User: How does this starting minibinder sit on its target, a Schlafen AlbA-2 domain-containing protein from Cytophagales?

Target: MLSAKKDSEYISLLIMQPEGETLDFKQNISNSEKIAKTLVAFANTSGGKIVIGVSDRKEIIGIDEHEEVFMIERASEKYCQPPVPIYFELYLHENYNYDTEMTEEKYILVVNVPKSSQKHFLLNKKGDLTSYIRIDDRSIPE

Starting design: SEKEVIRELLAEMRENGLALMKIYQETGSEKLFETADKKVEVFEEVAANADTITKEEAQALYNEHMSLQ

Modelled complex:
């Protein structure tokens, strides 16, 4: 079970950056095979982070870590060959709502993908292997 | 509307799957993982086709999802 950290400065610094060779943002994960392309690409290139719980407009939406961890681990185990090593960091973002006079708690999951010494491939449902690399903000087959 | 029905079915499948994922993560049960994996596969099929799937097709997949053990 992950313990949440509070580090508003770190989260703000991440969110202020554009997506790039080592950074990707997702609101949530609804397609394990698709995100596996990015896991493979990060592992094959320079490593990277996927920040989950942030909208395309850079709003902190939040997630349930149990679901997102399951989806990411499933992506690595089922659709990456060899599986891509991953470690998770969970962050709690607190936002005071002046209208309700209550603090809203939003969780953000940071998926860390170290650069791997092994070459990784996406394994599709047909059994085909495709290597991916990260170029700019895109995960590209090679 | 048909889109509202599909969104509601997806939300229910997501909630049902999440409950199972929590139990799996607490217990490490391989059987619970296999069931959760199958439920996610059905959820992903509906989500990927949300713009083109009919509500009847989505309902059938929802029923399949809910029947997985």
């Amino acid at each position: 079970m992950l313990s949440a950290k509070k580090d508003s400065e770190y989260i703000s610094l991440l969110i202020m950056q554009p997506e790039g060779e080592t950074l990707d943002f997702k609101q949530n994960i609804s397609n394990s095979e698709k995100i596996a392309k990015t896991l493979v690409a990060f592992a094959n290139t320079s490593g990277g982070k996927i920040v989950i719980g942030v909208s395309d407009r850079k709003e902190i939406i939040g997630i349930d870590e149990h679901e997102e961890v399951f989806m990411i681990e499933r992506a690595s185990e089922k659709y990456c060959q060899p599986p891509v090593p991953i470690y998770f960091e969970l962050y709690l973002h607190e936002n005071y709502n002046y209208d309700t006079e209550m603090t809203e708690e939003k969780y953000i999951l940071v998926v860390n993908v170290p650069k791997s010494s092994q070459k990784h491939f996406l394994l599709n449902k047909k059994g085909d292997l495709t290597s991916y690399i990260r170029i700019d903000d895109r995960s590209i087959p090679e | 509307s048909e889109k509202e029905v599909i969104r509601e079915l997806l939300a229910e499948m997501r909630e049902n799957g999440l409950a199972l994922m929590k139990i799996y993560q607490e217990t490490g049960s391989e059987k619970l993982f296999e069931t959760a994996d199958k439920k996610v596969e059905v959820f992903e099929e509906v989500a990927a086709n949300a713009d083109t799937i009919t509500k009847e097709e989505a309902q059938a997949l929802y029923n399949e999802h809910m029947s997985l053990q």

Model: It uses two helices. Helix 1 lies along the target's Asp64, His66, Glu67 and Glu68, helix 2 reaches Arg74, Lys78 and Ser30 through Ser32, and both press against Phe70. All structures and binding effects here are computed, not measured.

User: What do the binder substitutions Arg14Glu and Asp37Gly do together?

Model: Arg14, in helix 1, forms salt bridges with target Glu67 and Glu68, as Asp37, in helix 2, does with Arg74 and Lys78. Predicted affinity falls sharply. No reliable pose emerges, probably because both charge matches are lost.

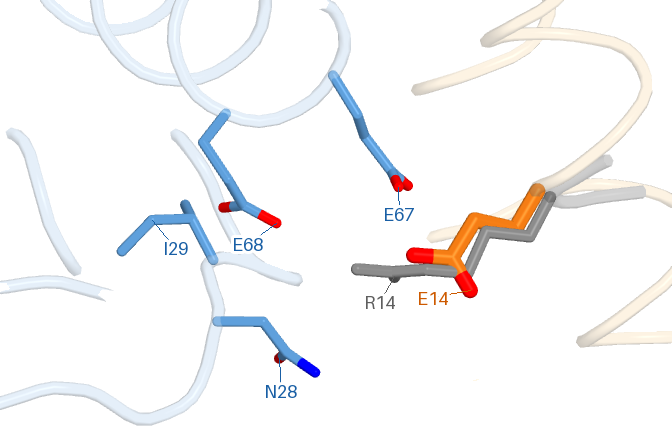
Arg14Glu overlaid on the earlier pose, with the old side chain gray, the new orange, and target residues including Glu67 and Glu68 blue. Dashes in these pictures mark polar contacts in a single prediction; a bond that most other predictions lack is treated as absent in the text.

User: And Met21Tyr with Val40Tyr?

Model: Met21, in helix 1, touches target Glu67 and Phe70; Val40, in helix 2, touches Phe70, Met71 and Arg74. The pair is predicted to be strongly deleterious. Placement becomes uncertain, and either ring might crowd the interface.

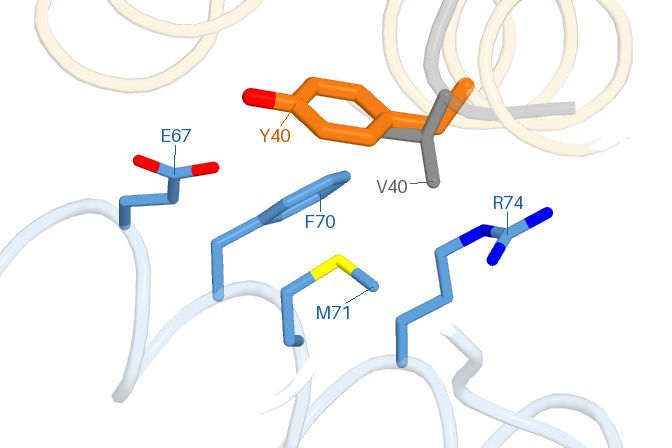
Val40Tyr beside target Phe70, Met71 and Arg74.

User: What about Glu44Pro?

Model: Glu44, in helix 2, touches target Asn31, hydrogen-bonds to Ser32 and pairs with Arg74. The substitution is expected to reduce affinity. Proline keeps no steady contact and may distort the helix; salt bridges to target Asp64 and Glu68 also disappear.

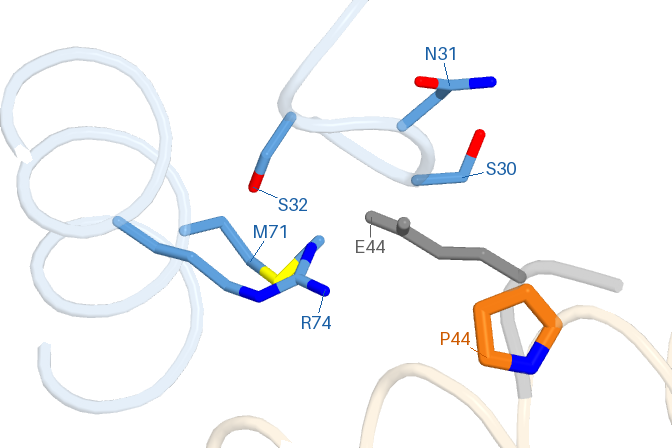
Glu44Pro near target Asn31, Ser32 and Arg74.

User: Val40Phe alone?

Model: Replacing the valine against target Phe70, Met71 and Arg74 is predicted to diminish binding greatly. No dependable pose remains, suggesting that a rigid ring is too bulky here.

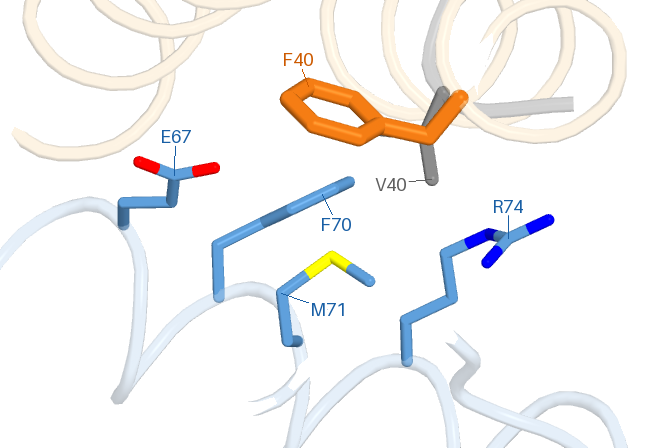
Val40Phe with target Phe70, Met71 and Arg74.

User: How about Arg14Asp with Gln25Phe?

Model: Arg14 pairs with target Glu67 and Glu68, while Gln25, in helix 1, touches His66 and hydrogen-bonds to its backbone. Predicted affinity falls steeply, leaving no trustworthy pose. Repulsion between acids is plausible, though the phenylalanine may contribute.

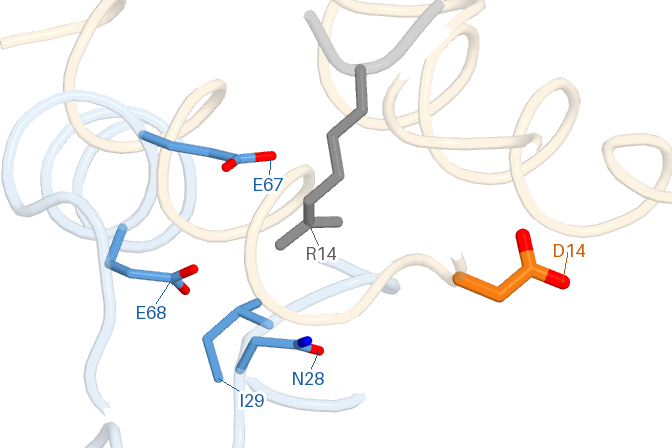
Arg14Asp overlaid on the earlier pose, near target Glu67 and Glu68.

User: Asp37Gln with Val40Glu?

Model: Asp37 pairs with target Arg74 and Lys78, and Val40 meets Phe70, Met71 and Arg74. This combination is predicted to be highly deleterious. The binder has no clear placement, perhaps because it loses salt bridges while gaining charge at a nonpolar patch.

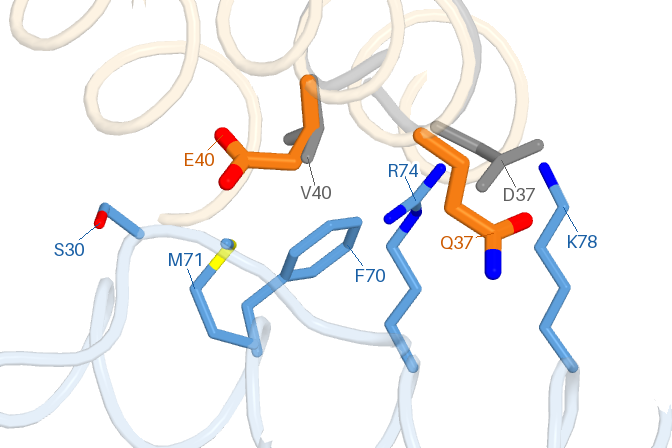
Asp37Gln and Val40Glu overlaid on the earlier pose, near target Phe70, Met71, Arg74 and Lys78.

User: What does Met21Asp with Gln25Ala do?

Model: Met21 rests on target Glu67 and Phe70, and Gln25 on His66. Predicted affinity falls. Asp21 still touches Phe70 but sits near the like-charged Glu67, while Ala25 touches His66 without the hydrogen bond. Either change could be responsible.

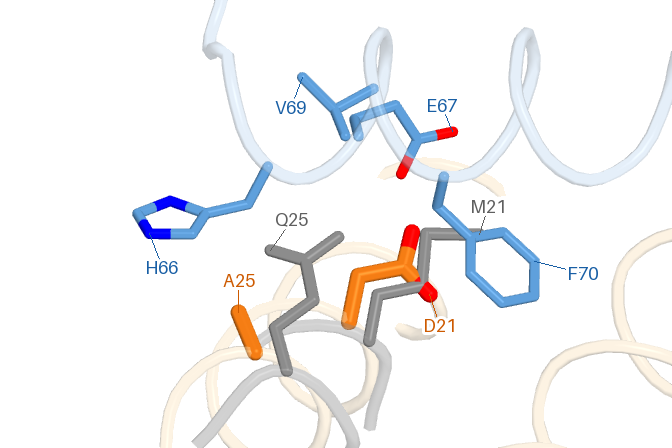
Met21Asp and Gln25Ala beside target His66, Glu67 and Phe70.

User: And Arg14Ala by itself?

Model: Replacing the partner of target Glu67 and Glu68 is expected to reduce affinity severely. No reliable pose survives. Since alanine introduces no repulsion, the arginine's own contacts appear important.

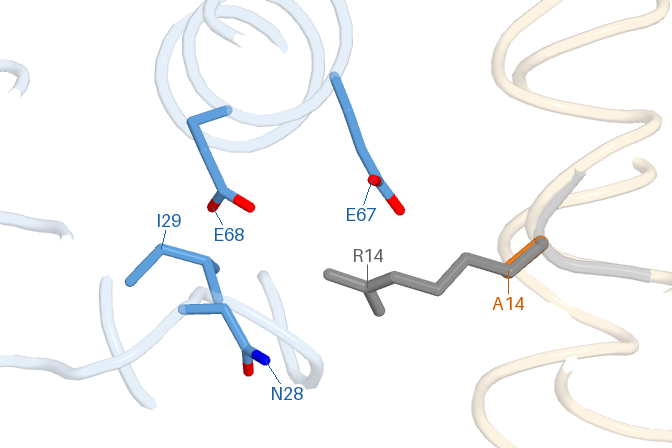
Arg14Ala overlaid on the earlier pose, near target Glu67 and Glu68.

User: Val40Asp?

Model: Val40 sits against target Phe70, Met71 and Arg74, and this substitution is predicted to be deleterious. The binder shifts pose, with Asp40 touching Phe70 and forming a salt bridge to Arg74. A short carboxylate may be hard to accommodate in the original arrangement.

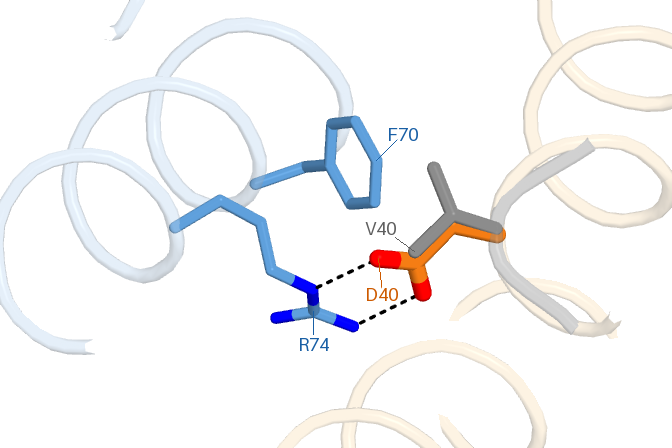
Val40Asp near target Phe70 and Arg74, with the old binder overlaid on the new pose.

User: What about Val40Glu alone?

Model: At that same patch, the substitution is predicted to be neutral. Glu40 touches target Met71 and Arg74, its longer, flexible chain perhaps keeping the charge clear. Elsewhere, contacts with target Val69 and Glu73 appear, while salt bridges to Asp64 and Glu68 go. This implicates Asp37Gln, alone or in combination, in the earlier paired trial.

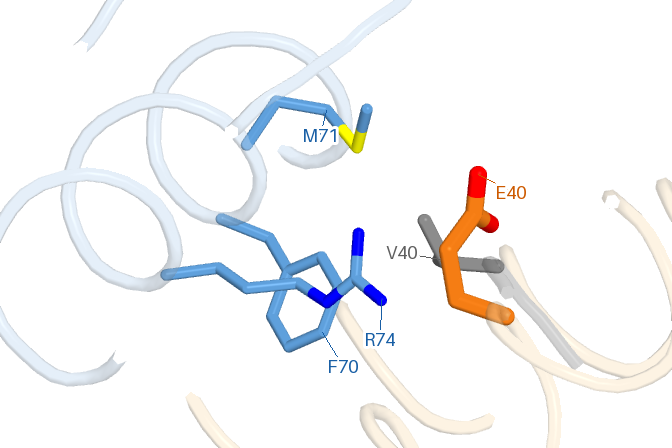
Val40Glu beside target Phe70, Met71 and Arg74.

User: Glu41Val?

Model: Glu41, in helix 2, pairs with target Lys78. Predicted affinity holds about level. Val41 only grazes target Arg74, but binder Asp37 now lies against Lys78, possibly compensating.

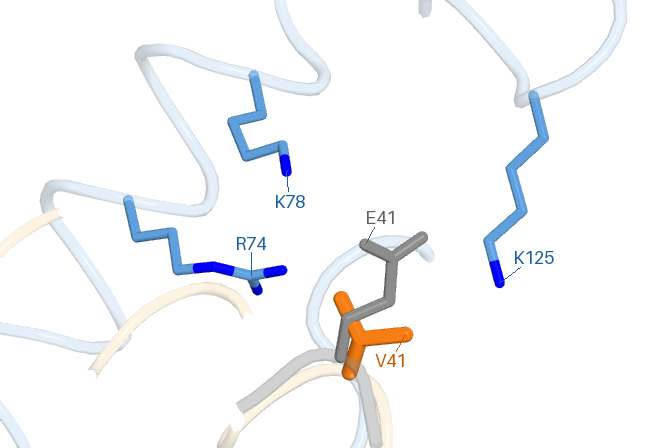
Glu41Val near target Arg74 and Lys78.

User: How does Tyr24Ile fare?

Model: Tyr24, in helix 1, leans on target Phe70. The change is predicted to be neutral, so the starting design remains the running best. Ile24 hardly reaches Phe70 and binder Gln25 loses its hydrogen bond, suggesting neither contact is essential.

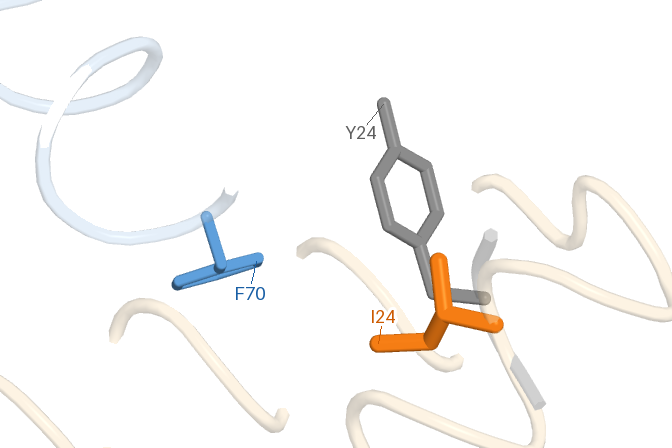
Tyr24Ile beside target Phe70.

User: And Phe33Lys?

Model: Phe33, in helix 2, also touches target Phe70. Predicted affinity rises sharply, making this the running best. Lys33 forms a salt bridge with target Glu77, and binder Asp37 settles against Arg74. The new charge pair probably outweighs the aromatic contact.

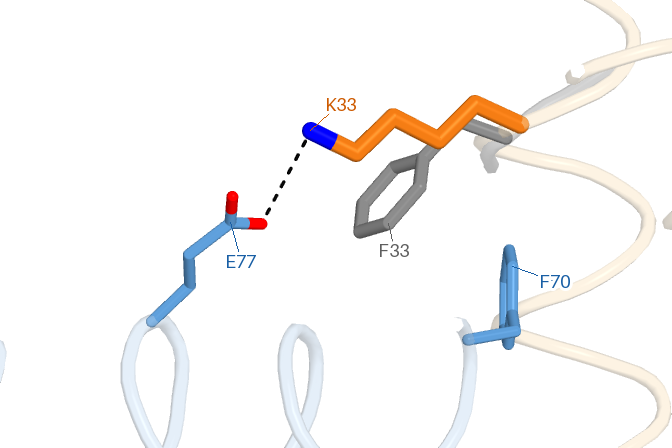
Phe33Lys with target Phe70 and Glu77.

User: On that design, what about Gln25Tyr with Glu44Gln?

Model: Gln25 contacts target His66, and Glu44 engages Asn31, Ser32 and Arg74. Predicted affinity is little changed, and neither substitution is kept. Tyr25 touches target His66 and Phe70, hydrogen-bonding to Glu73 and the Phe70 backbone. Gln44 retains Asn31 and the Ser32 backbone but loses the salt bridge. Gains and losses may cancel.

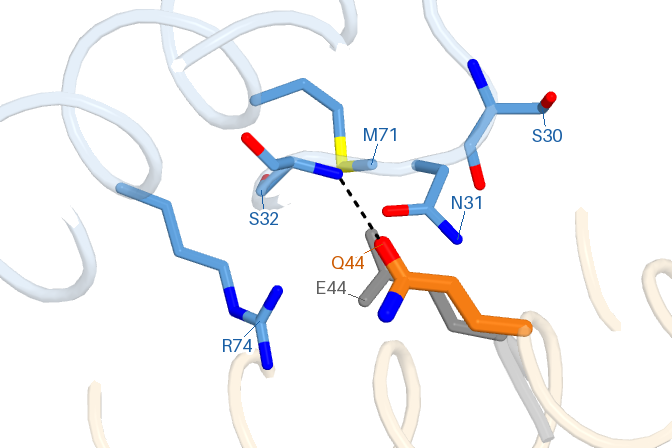
Glu44Gln near target Asn31, Ser32 and Arg74.

User: Ala36Ile?

Model: Ala36, in helix 2, contacts target Phe70. The substitution is predicted to boost binding and joins Lys33 in the running best. Ile36 touches the same ring, probably covering it more fully. Lys33 now meets it too, and binder Gln25 shifts its hydrogen bond to the side chain of target His66.

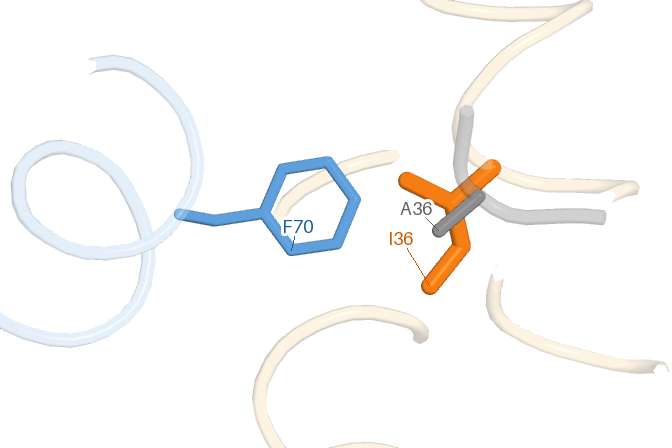
Ala36Ile beside target Phe70.

User: What do Glu41Asp and Ala47Asn do?

Model: Glu41 now pairs with target Arg74 and Lys78, while Ala47, further along helix 2, just brushes Ser30. The pair is expected to enhance affinity and is carried forward. Asp41 preserves those salt bridges, and Asn47 hydrogen-bonds to Ser30. Binder Asp37 loses its bridge to Lys78 but gains a backbone hydrogen bond to Arg74. The Ser30 bond may help, though neither substitution is isolated.

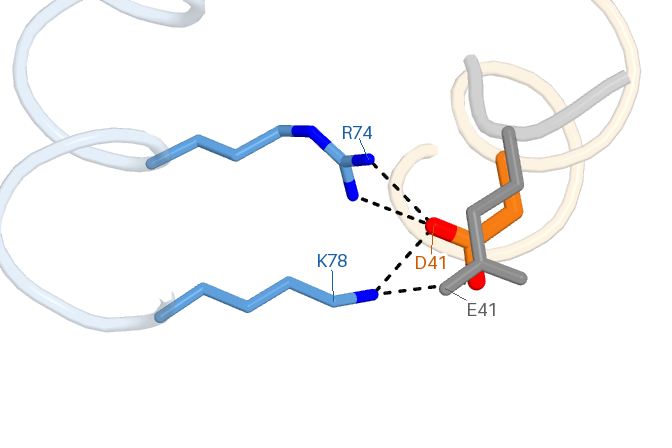
Glu41Asp with target Arg74 and Lys78.

User: Which design is best overall, and what does this target want?

Model: The best combines Phe33Lys, Ala36Ile, Glu41Asp and Ala47Asn, with predicted affinity far above that of the start.

Final design: SEKEVIRELLAEMRENGLALMKIYQETGSEKLKETIDKKVDVFEEVNANADTITKEEAQALYNEHMSLQ

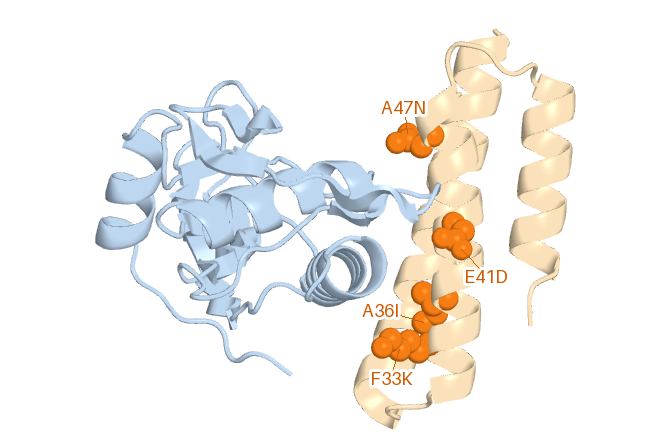
The final complex, with the target pale blue, the binder pale orange and the substituted side chains as orange spheres.

The predictions favor a nonpolar center flanked by matched charges. On the binder, Met21 and Ile36 cover target Phe70, with compact Val40 against Met71. Positive side chains suit position 14, facing target Glu67 and Glu68, and position 33, facing Glu77. Acids at 37 and 41 complement target Arg74 and Lys78, and polar residues at 44 and 47 hydrogen-bond to Ser32 and Ser30. Positions 24 and 41 tolerate some change.

The predictions disfavor losing Arg14, an aromatic ring or aspartate at 40, and proline at 44. Paired trials also suggest, less certainly, avoiding an acid at 21 and the loss of the acid at 37.